Interface chemistry of a nanobody designed against a phosphatase

The target is a phosphatase whose binding site, built from helices and loops, mixes aromatic and aliphatic side chains with acidic and basic ones. A binder has to cover nonpolar surface while compensating any charged groups that it strips of water. Every structure and binding outcome described here is a computational prediction, not a measurement.

Target sequence: MGKLTGAHIVWDWNGTLFHDNDAIIGATNAAFGELGLAPITMEQYRALYCVPVPKFYERLLGRLPTDAEWEVMDETFHRYYAEHRVACRLTDGAVELLTGWGAAGRSQSILSMYVHDELVPLVRGFGIEAHFLRVDGRTGPSGGSKAEHMERHLAALVGVEAARTVVIGDAADDAVAAMRVGARAVLYTGGSHSRASLEGVGVPVVDTLAEAVAEAERIAA

Starting nanobody sequence: EVQLVESGGGVVQPGGSLRLSCAASGFTLSEYDSYWYRQAAGIERELIAAIFTDGAAFYVDSVKGRFTISRDNSENTMYLQMNSLRAEDTGLYYCATLGYYLGFPRGYYWGQGTLVTVSS

Structure prediction before any mutation:
Amino acid sequence: MGKLTGAHIVWDWNGTLFHDNDAIIGATNAAFGELGLAPITMEQYRALYCVPVPKFYERLLGRLPTDAEWEVMDETFHRYYAEHRVACRLTDGAVELLTGWGAAGRSQSILSMYVHDELVPLVRGFGIEAHFLRVDGRTGPSGGSKAEHMERHLAALVGVEAARTVVIGDAADDAVAAMRVGARAVLYTGGSHSRASLEGVGVPVVDTLAEAVAEAERIAA
Amino acid sequence: EVQLVESGGGVVQPGGSLRLSCAASGFTLSEYDSYWYRQAAGIERELIAAIFTDGAAFYVDSVKGRFTISRDNSENTMYLQMNSLRAEDTGLYYCATLGYYLGFPRGYYWGQGTLVTVSS
Repeated sequence: MGKLTGAHIVWDWNGTLFHDNDAIIGATNAAFGELGLAPITMEQYRALYCVPVPKFYERLLGRLPTDAEWEVMDETFHRYYAEHRVACRLTDGAVELLTGWGAAGRSQSILSMYVHDELVPLVRGFGIEAHFLRVDGRTGPSGGSKAEHMERHLAALVGVEAARTVVIGDAADDAVAAMRVGARAVLYTGGSHSRASLEGVGVPVVDTLAEAVAEAERIAA
Repeated sequence: EVQLVESGGGVVQPGGSLRLSCAASGFTLSEYDSYWYRQAAGIERELIAAIFTDGAAFYVDSVKGRFTISRDNSENTMYLQMNSLRAEDTGLYYCATLGYYLGFPRGYYWGQGTLVTVSS
């Protein structure tokens, strides 16, 4: 009987299990096109999180976008993303990792700030829903706190202890949400956030989901 | 215009205190989790404290017991009270907040930083 019996992973979706980088960068560049801006690369997109937004747009436009421009950019981003996410796939090796972790006594779930009614059909469409005790996306208005959603998520899981839970995600908010509830975290660099933005949080940062699961095994032991 | 402006940095002796402010405009600060980060010369930016939408706080071990994060919703301003300052606390202090919408731009909004120097 392994040390990981009764251990739990909470998986993030976008940029973690769901490799949506192409949809993200395409949607960003479509939104940029509304203002006549040149397209950027995924590496430049990740750098956006490391530079104050006013400074970023000062370099690109000499000003911030107006409220009307933000609204158009946001609408264009959402429309493009929804259209193109259908071509995105799970991160390489994800199914094998979900299967391997689900060995006797180990459990897993999904918590995402992606809209619940969009998330659940995607998880079902990939045929992976049965791996998870619970799949939660965001309900209600935009904004809020992933940490508060994490509290409700874990409270709904019978037999899951925060101290034996590891959150795996691609953004600093995944780690902060874990800390809020007394869980541990591992951050993955393959999503839409730079390594620099992740390393500032003070949890393990890894480059593959296989490494993330290996760290979860060490942490939960 | 979405903006975070840090202030309150300065030069202080070891053992001294400073209070940093982070004034937000263009959005309601209390609707998001908010953070203080610091960056010393030659080191990556590091998380030091968070305040959640419900007002609860988180601190990393190196500042726990010495620093206090708080928020005044009526002034749309977050604070960091720093006591018992040490030389290793020297650096640029940034406030940040995370937007949780699938739109553009999404992610962290950062201020420009305020410099804290703890001189021996």

Numbering is sequential along each chain and follows no antibody scheme. Each variant is made from the current lead, initially the starting nanobody, and compared with it.

Tyr100Arg, in CDR3, leaves computed binding about the same. The tyrosine has no consistent partner, whereas arginine forms a salt bridge with target Asp74. Losses elsewhere, including the backbone hydrogen bond from binder Arg106 to target Tyr49, may offset this gain. The starting design remains the lead.

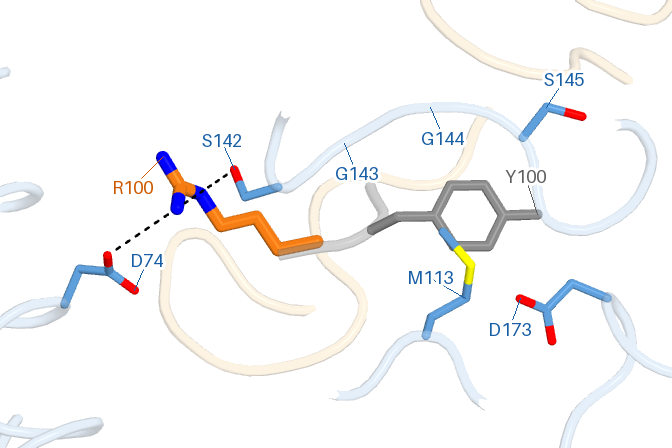
Tyr100Arg, with the old side chain in gray, the new one in orange and target residues, including Asp74, Met113 and Asp173, in blue. Dashes in these pictures mark polar contacts in a single prediction; the description keeps to bonds found in a majority of the models.

Asp33Thr + Phe58Trp, in CDR1 and CDR2, is predicted to diminish binding sharply and is discarded. In the lead, Asp33 hydrogen-bonds to target Ser145 and Phe58 rests against target Met179. The variant cannot be placed reliably on the target, so its contacts are unknown, and neither mutation can be blamed alone.

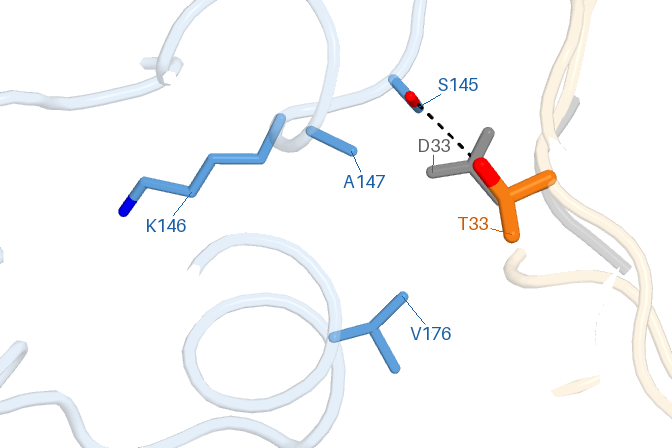
Asp33Thr with target Ser145, Lys146, Ala147 and Val176.

With Pro105Leu + Gly107Phe, both in CDR3, computed binding goes up. Proline has no stable contact, but leucine reaches target Ile24, Tyr45 and Phe77, a hydrophobic patch suited to its aliphatic side chain. Gly107 only grazes target Tyr49, and phenylalanine finds no lasting partner. Binder Tyr100 also gains a hydrogen bond to target Asp173. The two mutations' contributions cannot be separated, and both enter the current lead.

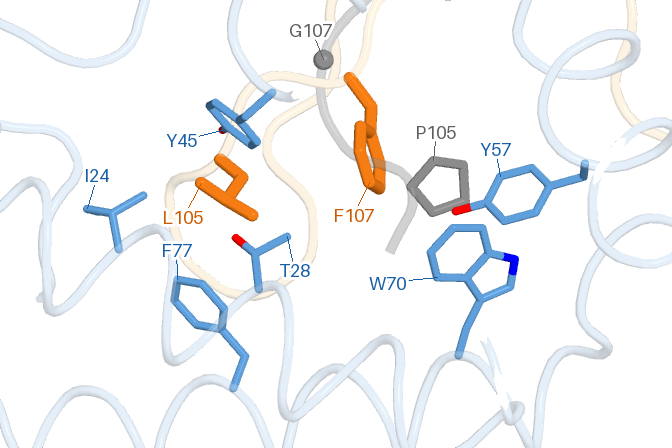
Pro105Leu + Gly107Phe, with the old binder laid onto the new pose, near target Ile24, Tyr45, Tyr57 and Phe77.

The framework mutation Tyr35Met lowers computed binding and is dropped. Tyrosine lies against target Val176, while methionine makes no persistent contact and the nanobody shifts position. The rigid ring probably helps to seat the framework in a way that a flexible chain does not.

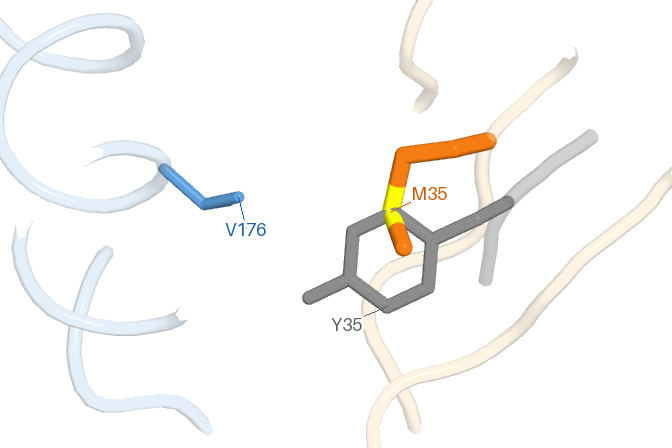
Tyr35Met with target Val176.

Arg106Tyr, in CDR3, is predicted to diminish binding. Arginine fits against target Ala171, Asp173 and His193 and forms salt bridges with Asp173 and Asp174, although it lies near the positive Lys146. Tyrosine trades all of this for contact with target Met113, suggesting that its large ring fits the original niche poorly. The lead is unchanged.

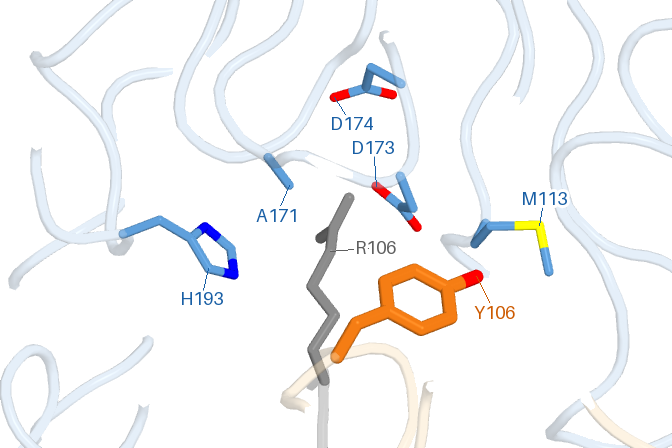
Arg106Tyr with target Met113, Ala171, Asp173, Asp174 and His193.

For Asp54Thr, in CDR2, computed binding goes down. Aspartate forms a salt bridge with target Arg180 while sitting near the like-charged Glu151. Threonine instead touches target Glu148 and makes a backbone hydrogen bond to it. The salt bridge appears to be worth more than these contacts and the relief from repulsion, and aspartate stays.

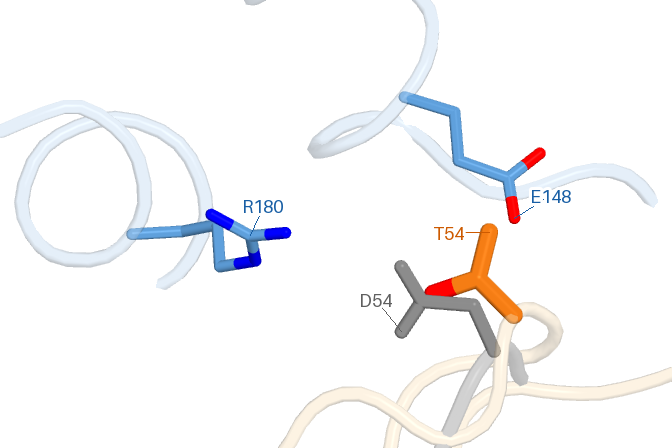
Asp54Thr with target Glu148 and Arg180.

Glu31Arg, in CDR1, has essentially no effect on predicted binding and is not adopted. Either residue merely brushes target Gly144, which probably explains why reversing the charge matters so little.

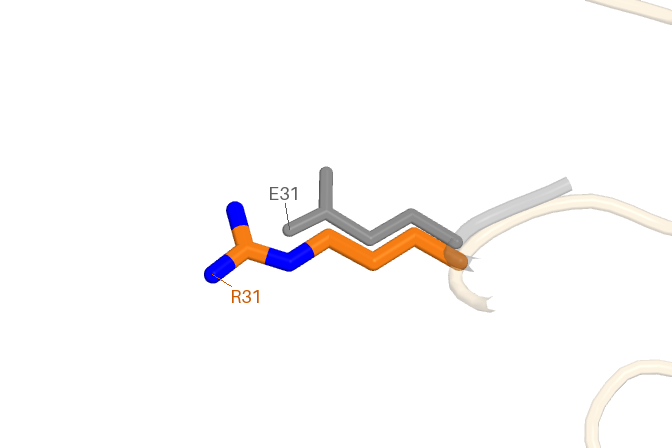
Glu31Arg, with no target residue close enough to be drawn.

With Arg106His, in CDR3, computed binding holds about level, and the lead keeps arginine. Histidine loses the salt bridges but stays against target Ala171, Asp173 and His193 and hydrogen-bonds to Asp173. Together with the tyrosine variant, this suggests that occupying the niche matters more than carrying a positive charge.

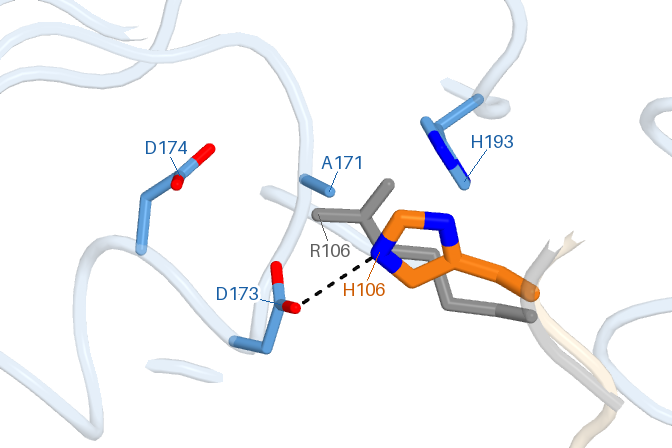
Arg106His with target Ala171, Asp173, Asp174 and His193.

Phe107Pro, in CDR3, is predicted to diminish binding and is set aside. Direct contacts do not explain this, since proline touches target Val53 where phenylalanine has no regular partner. Binder Tyr100, however, loses its hydrogen bond and packing with target Asp173, so proline may act by reshaping the loop.

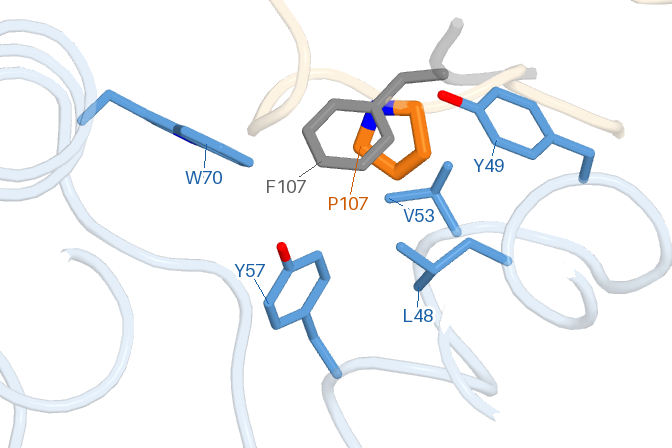
Phe107Pro with target Leu48, Tyr49, Val53, Tyr57 and Trp70.

Phe104Arg, also in CDR3, sends computed binding down. Phenylalanine nestles among target Asn14, Ile24, Phe77, Tyr81 and Tyr114, of which arginine retains only Ile24 and Phe77. This largely aromatic pocket seems to suit a neutral ring better than a charged chain, and phenylalanine is kept.

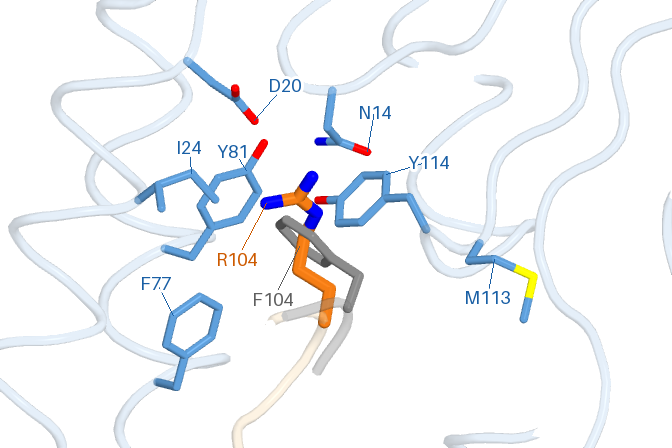
Phe104Arg with target Asn14, Ile24, Phe77, Tyr81 and Tyr114.

The CDR3 mutation Tyr100Gly is predicted to diminish binding and is not retained. In the current lead, tyrosine contacts target Met113, Gly144 and Asp173 and hydrogen-bonds to the aspartate. Glycine keeps none of this, and binder Arg106 also loses several contacts. The tyrosine, unengaged in the starting design, now appears to brace the loop against the target.

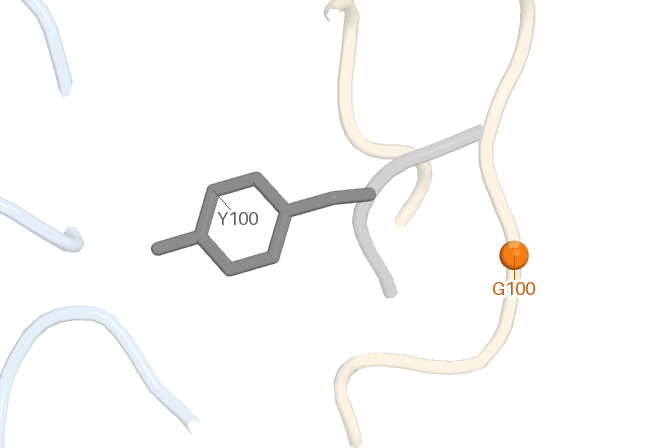
Tyr100Gly, with the old binder laid onto the new pose and no target residue close enough to be drawn.

Leu102Phe, in CDR3, is predicted to boost binding. Leucine touches target Asp74 and Phe77. Phenylalanine keeps both, extends to target Ala31, Met73 and His78, and makes a backbone hydrogen bond to His78. The neighboring binder Gly103 gains a backbone hydrogen bond to target Arg138. The broader ring probably covers this helical surface more fully, and the variant becomes the current lead.

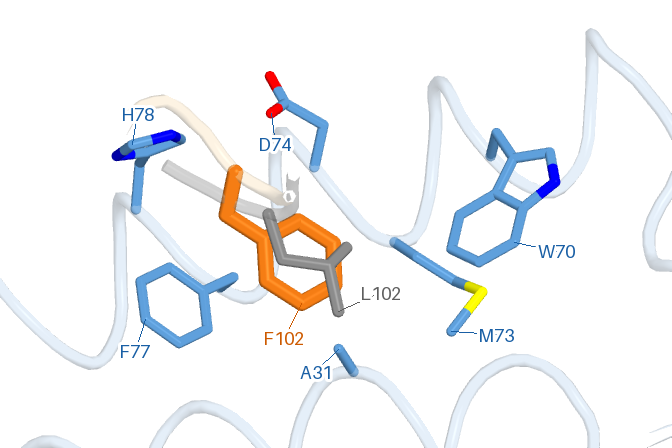
Leu102Phe with target Ala31, Met73, Asp74, Phe77 and His78.

With Leu105Asp + Tyr108His, both in CDR3, computed binding goes down steeply, and neither is kept. Aspartate gives up leucine's contacts with target Ile24 and Phe77 and only skims Tyr45 and His193. Histidine, like tyrosine, lies against target Tyr49. Placing a charge at a hydrophobic patch is the likelier cause, though the pair does not isolate it.

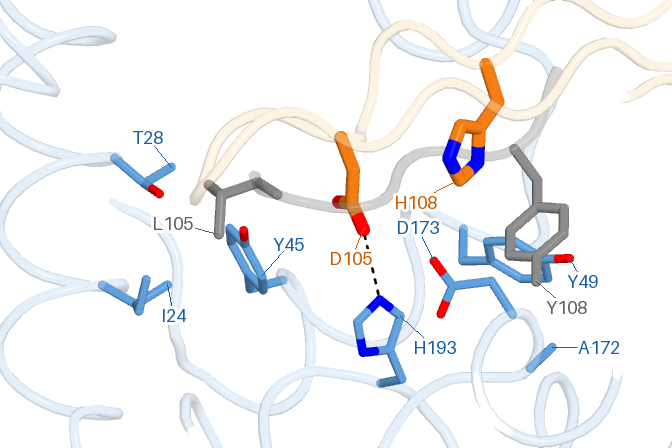
Leu105Asp + Tyr108His with target Ile24, Tyr45, Tyr49 and His193.

Arg106Pro, in CDR3, raises computed binding and is carried forward. Proline forfeits arginine's salt bridges, here with target Asp12, Asp173 and Asp174, but remains against Ala171, Asp173 and His193. Binder Tyr100 regains packing with target Asp173, as does binder Tyr108 with target Ala172. Repulsion from target Lys146 disappears, but histidine also removes it without a net gain, so proline's compact shape or stiffer backbone may make the difference.

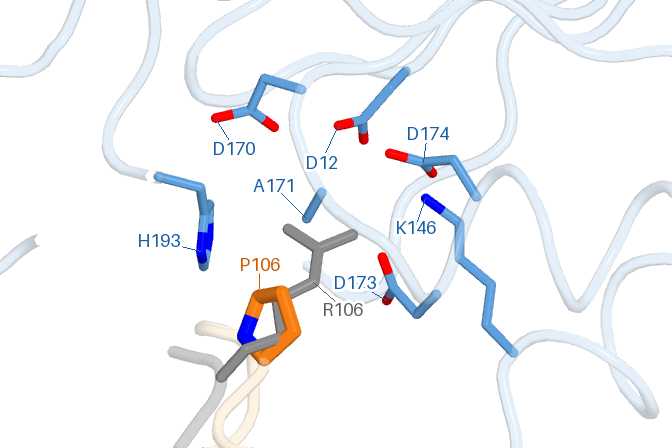
Arg106Pro with target Asp12, Lys146, Ala171, Asp173, Asp174 and His193.

The best design overall carries Leu102Phe + Pro105Leu + Arg106Pro + Gly107Phe. It is predicted to bind far better than the starting nanobody, and its interface is modelled with confidence.

Final nanobody sequence: EVQLVESGGGVVQPGGSLRLSCAASGFTLSEYDSYWYRQAAGIERELIAAIFTDGAAFYVDSVKGRFTISRDNSENTMYLQMNSLRAEDTGLYYCATLGYYFGFLPFYYWGQGTLVTVSS

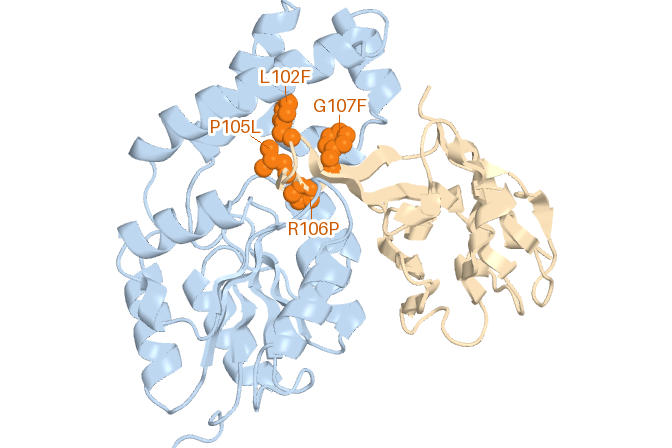
The whole final complex, with the target in pale blue, the binder in pale orange and the side chains that differ from the start as orange spheres.

Against this target, the predictions favor a largely hydrophobic CDR3, with aromatic rings at binder positions 102 and 104 and leucine at 105 gathered around target Phe77. At the target's Asp173, they favor a hydrogen-bonding tyrosine at binder position 100 and a close-fitting residue at 106, where proline does best and charge is dispensable. Phenylalanine is preferred to proline at 107, and in the final model it meets target Leu48 and Val53.

Outside CDR3, the predictions favor keeping the ring of binder Tyr35 on target Val176 and the carboxylate of binder Asp54 beside target Arg180. They disfavor arginine at binder position 104, glycine at 100 and tyrosine at 106, and most strongly the combinations Asp33Thr + Phe58Trp and Leu105Asp + Tyr108His.